The target is a tRNA methyltransferase from Vulcanibacillus modesticaldus, possibly a single domain of it: MNSKLNPITRKFVNQRINTITPAELINLANQYHIPLSIEEAVNIIRILRKEKINIANKHQIMRLIKKIEKVVPPKTFKKIINLLKQF

The starting antibody Fv, numbered sequentially along its heavy (H:) and light (L:) chains, with target residues left unprefixed, is: VH: EVQLQQSGPGLVKPSQTLSLTCAISGDSISGAIILWNWIRQSPSRGLEWLGRTYYISRWRNDYAVSVKSRITINPDTSKNQFSLQLNSVTPEDTAVYYCARSAYEEVGGNLSGGMDVWGQGTMVTVSS VL: QAVVTQPASVSGSPGQSITISCTGTSSDVRDFLYVSWYQQHPGKAPKLIIYEVSNRPSGISYRFSGSKSGNTASLTISGLQAEDEANYYCSSSGSRPSFGGGTKVTVL

Predicted complex (target, then binder):
Amino acid sequence: MNSKLNPITRKFVNQRINTITPAELINLANQYHIPLSIEEAVNIIRILRKEKINIANKHQIMRLIKKIEKVVPPKTFKKIINLLKQF
Amino acid sequence: EVQLQQSGPGLVKPSQTLSLTCAISGDSISGAIILWNWIRQSPSRGLEWLGRTYYISRWRNDYAVSVKSRITINPDTSKNQFSLQLNSVTPEDTAVYYCARSAYEEVGGNLSGGMDVWGQGTMVTVSS
Amino acid sequence: QAVVTQPASVSGSPGQSITISCTGTSSDVRDFLYVSWYQQHPGKAPKLIIYEVSNRPSGISYRFSGSKSGNTASLTISGLQAEDEANYYCSSSGSRPSFGGGTKVTVL
Repeated sequence: MNSKLNPITRKFVNQRINTITPAELINLANQYHIPLSIEEAVNIIRILRKEKINIANKHQIMRLIKKIEKVVPPKTFKKIINLLKQF
Repeated sequence: EVQLQQSGPGLVKPSQTLSLTCAISGDSISGAIILWNWIRQSPSRGLEWLGRTYYISRWRNDYAVSVKSRITINPDTSKNQFSLQLNSVTPEDTAVYYCARSAYEEVGGNLSGGMDVWGQGTMVTVSS
Repeated sequence: QAVVTQPASVSGSPGQSITISCTGTSSDVRDFLYVSWYQQHPGKAPKLIIYEVSNRPSGISYRFSGSKSGNTASLTISGLQAEDEANYYCSSSGSRPSFGGGTKVTVL
């Protein structure tokens, strides 16, 4: 889905995912009605900062999603996955 | 250097409200990804986290389930302080109360939530 | 309810190494991701000595080390000294911090 975005949108999304802070992630998630605790946001960012992310790399994204599953509640993870399907 | 200075009465009668203040020097209460905690300690319960306040676009609170119905933690940005109010106290609330800072920094090694700065402690006795 | 448990006491002789365990009681691994250790001498506030399982804050002796395996974290004090006699608390977090019951370290 997100790998089919036009090149300009893909570049913008890549910049955001590689630079987003825990506070920005909490605010962004609130906009989509996905409340994150500060610990959950920090853990997600720690995962995202271990490597440079390219959203066109489906194997990388799937691996990152599996790691995120382990640091958020199942209900929260389901909301994240449903949101990601829309993009 | 960040320092936390506590104040408040050490004796509170049952059914009344326990009220404490923690003054911050060397840091701003409004600092990004800084959490301001209250903890208490008694011989019967050891260290018990009570709650925290922090600012992310708005002031937010997290409270321990055990005290959630009775606790309020408020920031006071003009005085660079935060407070604890615990309603309807009983003798089981007798403890040494501490304020403490924890921080999550995006750069460097402090993405831990560990409490790295503590107030001096306030002994609060709940007794008739 | 404590999310983590610790032994009530541990003792050792000067120069020895001792280890204090901190065991998670929840089946949810998220409740045991962050482990910190605090040292508290009588009449003093707790002092952070280990954060994120194994990291030492600035000014903490390298004699203090931390590790984790499964749902058990460990604090090791090497080269035990009289000043190490204190209470030691682990803490874990998920969405809320939780402290262990504390371990009294006695230096014989």

All structures and binding outcomes here are computational predictions, and none has been measured experimentally.

The first variant changes Y to N at position H:104, in CDR-H3, and my guess from the modeling is that this greatly weakens binding. H:Y104 packs against I38, E39 and V42 on a target helix and hydrogen-bonds to E39. With asparagine, the complex cannot be modeled reliably. A small polar side chain probably covers this partly hydrophobic patch poorly. The starting design remains the baseline.

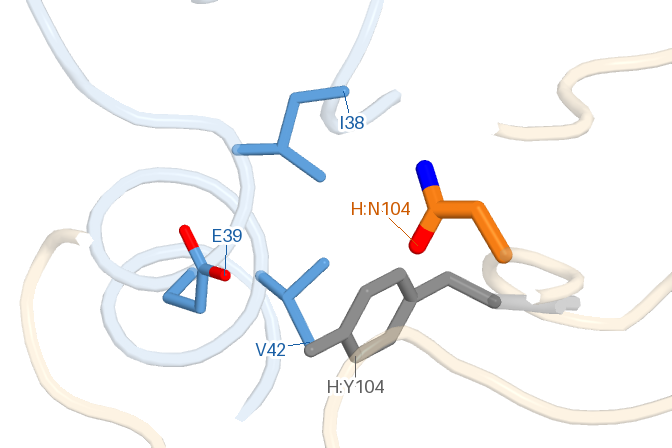
Y to N at position H:104 beside target I38, E39 and V42, with the old side chain in gray, the new one in orange and target residues in blue. Each close-up shows one of several predicted models, with close polar atoms joined by dashes; only those that persist from model to model count as bonds in the text.

When introduced together, E to H at position H:106 and S to Y at position L:93 have little predicted effect on binding. In CDR-H3, H:E106 rests against T21 and P22, while histidine keeps only T21. In CDR-L3, L:S93 grazes E39, and tyrosine finds no consistent partner. L:Y34 also loses its hydrogen bond and packing with N43. These contacts appear dispensable here, but neither mutation is kept.

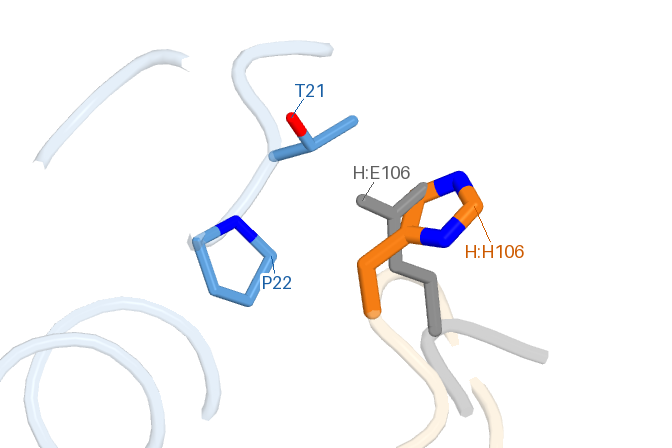
E to H at position H:106, with target T21 and P22.

In silico, E to L at position H:106 with G to S at position L:94 should leave affinity about the same. Leucine holds on to P22 and trades T21 for I45, a reasonable partner for a nonpolar side chain. Serine in CDR-L3 only brushes E39, as glycine does. With both histidine and leucine tolerated, H:106 does not seem to need its negative charge. The baseline stands.

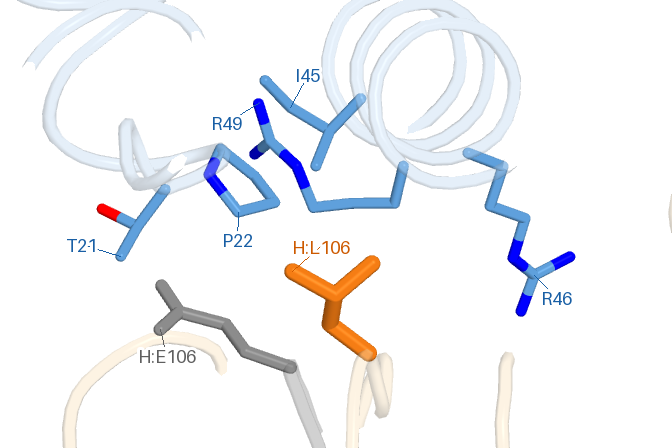
E to L at position H:106, with target T21, P22, I45, R46 and R49.

Compared with the baseline, the variant carrying Y to I at position H:104 and L to Q at position H:111, both in CDR-H3, shows little change in predicted affinity. Isoleucine retains I38 but gives up E39 and V42, and glutamine loses the leucine's packing on V42 and R46. Elsewhere, H:R52 picks up packing on I38 and L:Y34 drops its hydrogen bond to N43. Since isoleucine is tolerated where asparagine is not, hydrophobic bulk at H:104 probably matters more than the tyrosine hydroxyl. Neither mutation is adopted.

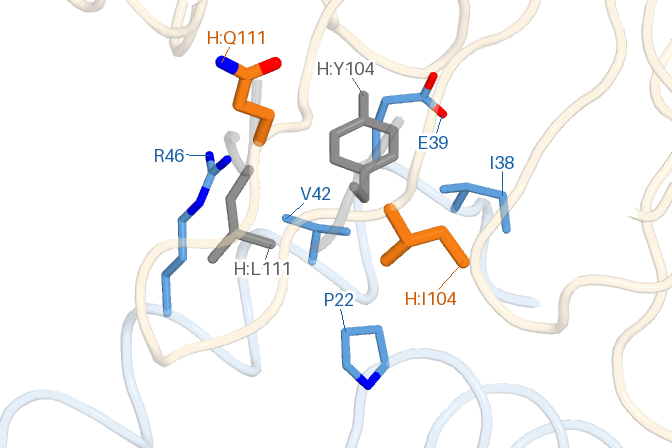
Y to I at position H:104 and L to Q at position H:111, with target P22, I38, E39, V42 and R46.

With S to L at position H:112 and Y to F at position L:34, predicted affinity moves upward. L:Y34, in CDR-L1, packs against N43 and R46 and hydrogen-bonds to both. Phenylalanine gives up those bonds but spreads its packing across E39, V42, N43 and R46, suggesting that this helix face suits a plain aromatic ring. L:S93 now packs on and hydrogen-bonds to E39, while H:Y104 lets go of it. In CDR-H3, neither residue at H:112 touches the target consistently. The mutations cannot be credited separately, and both enter the baseline.

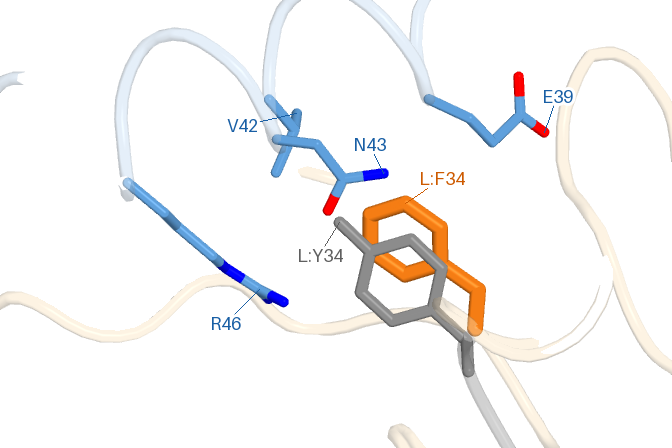
Y to F at position L:34, with target E39, V42, N43 and R46.

For R to Q at position H:60 with S to V at position L:93, the affinity forecast is a decline from the baseline. H:R60, in CDR-H2, hydrogen-bonds to N27, whereas the shorter glutamine makes no lasting contact. Valine still packs on E39 but has no hydroxyl to offer its carboxylate. H:I56 gains packing on I38, yet either lost hydrogen bond could outweigh that. The pair is dropped.

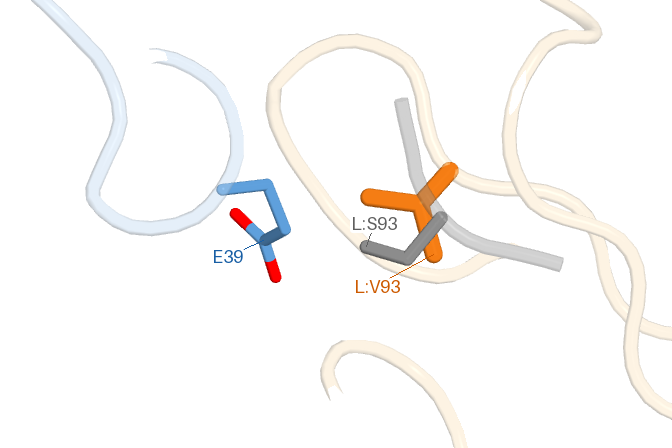
S to V at position L:93, with target E39.

I expect from the modeling that R to Q at position H:52, in CDR-H2, sharply weakens binding. The arginine forms a salt bridge with E39, and with glutamine no dependable binding arrangement emerges. Glutamine can donate hydrogen bonds but is shorter and uncharged, so polarity alone seems insufficient. The baseline keeps H:R52.

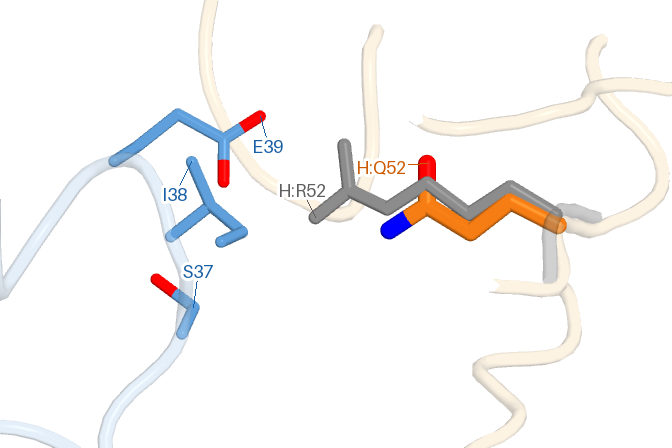
R to Q at position H:52, laid onto the earlier design's pose, with target S37, I38 and E39.

Introducing R to G at position L:30 and P to R at position L:97 is predicted to impair binding. L:R30, in CDR-L1, lies along the target from K70 to P74 and hydrogen-bonds to the backbone of V72, in a loop between helices. Glycine loses all of this. The new CDR-L3 arginine forms a salt bridge with E39, which proline only skims, but L:F34 loses its packing on E39 and L:S93 its hydrogen bond there. The bond from H:R60 to N27 also goes. An extra salt bridge apparently does not cover these losses, and the baseline is unchanged.

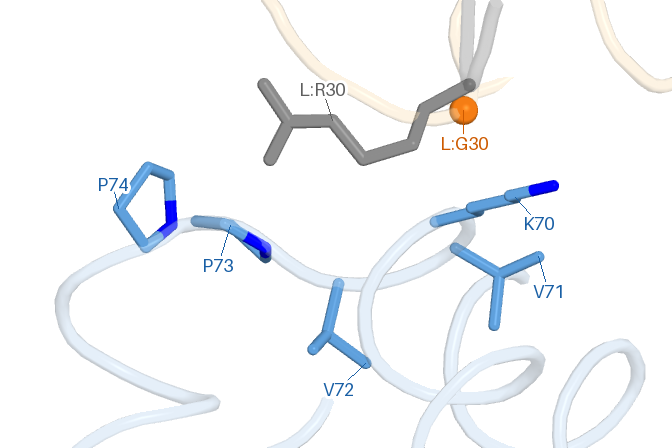
R to G at position L:30, with target K70, V71, V72, P73 and P74.

In silico, I to T at position H:56 with R to M at position L:96 should lower affinity. In CDR-H2, threonine preserves the isoleucine's packing on A23 and adds a hydrogen bond to N27. In CDR-L3, methionine makes only marginal contact with E39, like the arginine it replaces. H:R60 gains packing on I26, and L:L33 loses V71. These shifts do not clearly explain the result, though reduced hydrophobic bulk at H:56 or lost positive charge near E39 may contribute. Both mutations are set aside.

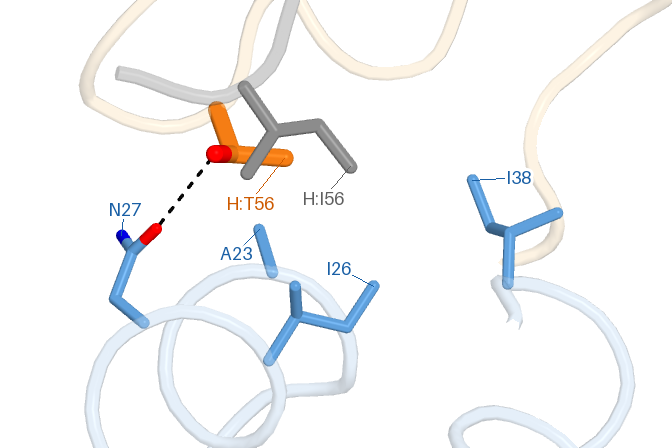
I to T at position H:56, with target A23, I26, N27 and I38.

Against the baseline, the variant carrying R to L at position H:52 shows a large loss of predicted affinity. Leucine cannot reproduce the salt bridge with E39, and the modeled placement of the antibody becomes uncertain. A hydrophobic replacement thus fares like a polar one, pointing to the arginine's charge and reach as what matters. H:R52 stays.

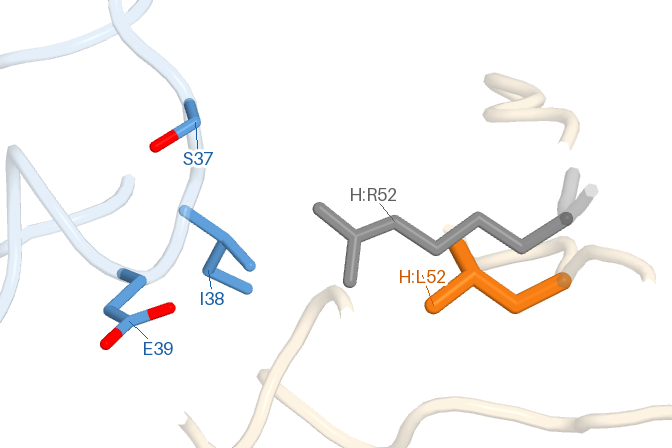
R to L at position H:52, with target S37, I38 and E39.

Under Y to F at position H:54 and E to W at position L:52, predicted affinity falls. H:Y54, in CDR-H2, packs on I38, but phenylalanine does not hold that contact. In CDR-L2, tryptophan replaces the glutamate's salt bridge to R46 with packing on V42 and R46. L:S93 also loses its hydrogen bond to E39. Leaving R46 without its acidic partner is a plausible cost, though the heavy-chain mutation may share the responsibility. Neither is retained.

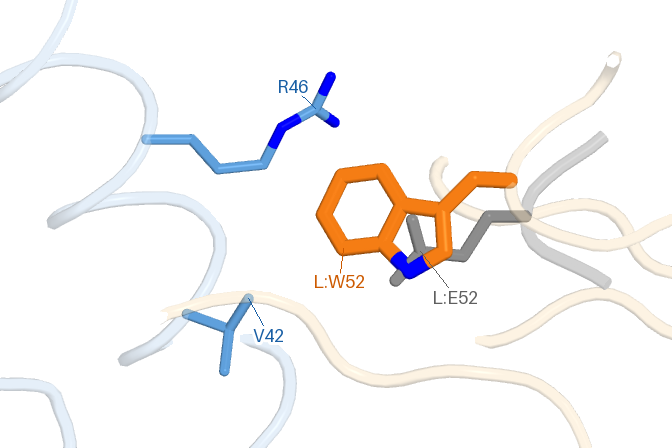
E to W at position L:52, with target V42 and R46.

The affinity forecast for G to R at position H:113 with E to D at position L:52 is an improvement over the baseline. Aspartate preserves the salt bridge to R46 with a shorter side chain. H:113, in CDR-H3, has no persistent target contact as either glycine or arginine. New hydrogen bonds appear from H:R60 to N30 and between the H:N110 backbone and R46. The shorter acid may position R46 better, or replacing a flexible glycine may settle the loop. Both mutations join the baseline.

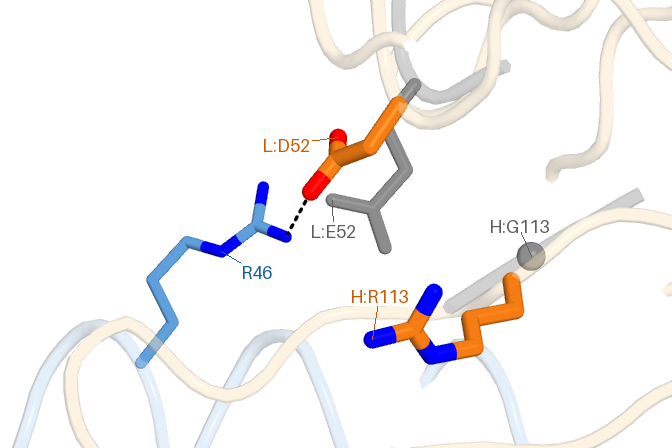
E to D at position L:52 and G to R at position H:113, with target R46.

My guess from the modeling is that Y to R at position H:104 with S to F at position L:95 greatly weakens binding. H:Y104 at this stage packs on P22, I38 and V42, and arginine keeps only P22. In CDR-L3, phenylalanine packs against E40 but loses the serine's hydrogen bond to it. H:L112 gains contact with I38, apparently too little to compensate. The result fits a hydrophobic preference at H:104, although a ring beside the acidic E40 could also be costly. The baseline is unchanged.

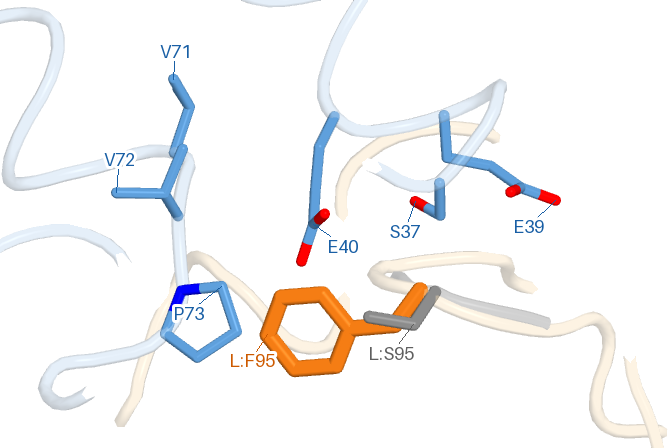
S to F at position L:95, with target S37, E39, E40, V71, V72 and P73.

When introduced into this binder, R to V at position H:52 and G to D at position H:109 are predicted to impair binding severely. Valine loses both the salt bridge to E39 and the arginine's packing on I38. In CDR-H3, the H:G109 backbone hydrogen-bonds to R46, while aspartate scarcely reaches it despite their opposite charges. The bonds from H:N110 to R46 and H:R60 to N30 disappear, as does L:R30 packing on P74. Given the earlier replacements, losing H:R52 could be explanation enough, so the cost of the aspartate is unclear. Neither mutation is kept.

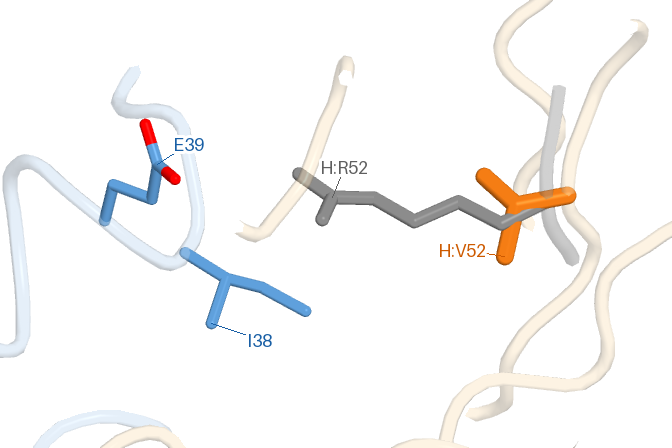
R to V at position H:52, with target I38 and E39.

In silico, F to L at position L:32, in CDR-L1, should raise affinity. Neither side chain makes sustained contact with the target, and the neighbors L:R30 and L:L33 lose their packing on P74 and V71, respectively. The contacts do not explain the gain, which may reflect a change in loop shape. This variant becomes the baseline.

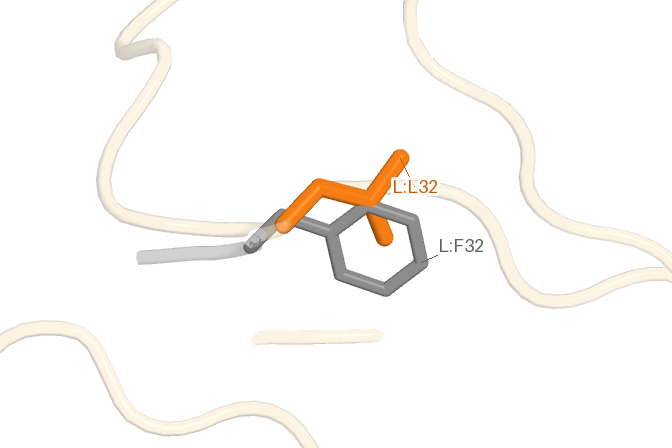
F to L at position L:32, with no target residue close enough to be drawn.

The best design overall carries H:L112, H:R113, L:L32, L:F34 and L:D52. It is predicted to bind far better than the start, through a confidently modeled interface, and its sequence is: VH: EVQLQQSGPGLVKPSQTLSLTCAISGDSISGAIILWNWIRQSPSRGLEWLGRTYYISRWRNDYAVSVKSRITINPDTSKNQFSLQLNSVTPEDTAVYYCARSAYEEVGGNLLRGMDVWGQGTMVTVSS VL: QAVVTQPASVSGSPGQSITISCTGTSSDVRDLLFVSWYQQHPGKAPKLIIYDVSNRPSGISYRFSGSKSGNTASLTISGLQAEDEANYYCSSSGSRPSFGGGTKVTVL

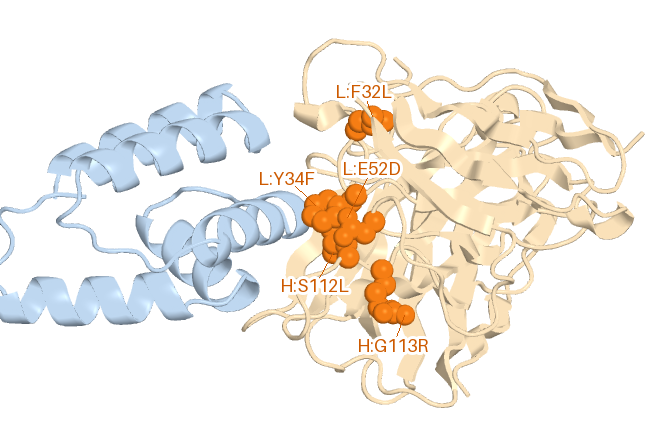
The final complex, with the target in pale blue, the binder in pale orange and side chains that differ from the start as orange spheres.

The predictions favor a binder built around the target helix bearing I38, E39, V42 and R46. The clearest preference is for arginine at H:52, paired with E39. They also favor a large hydrophobic side chain at H:104, near P22 and V42. With less certainty, because these positions change only alongside others, they favor phenylalanine at L:34, a short acid at L:52 facing R46, and serines at L:93 and L:95 to hydrogen-bond with E39 and E40. The same caution applies to H:R60 reaching N27 and N30, H:Y54 and H:I56 covering I38 and A23, and L:R30 holding the V72 loop.

H:106 and H:111 appear more permissive, and positions off the interface deserve attention, as L:32 shows. The predictions argue against neutral replacements at H:52, small polar or charged residues at H:104, and, more tentatively, trading the polar contacts at L:52, L:93 or L:95 for packing alone.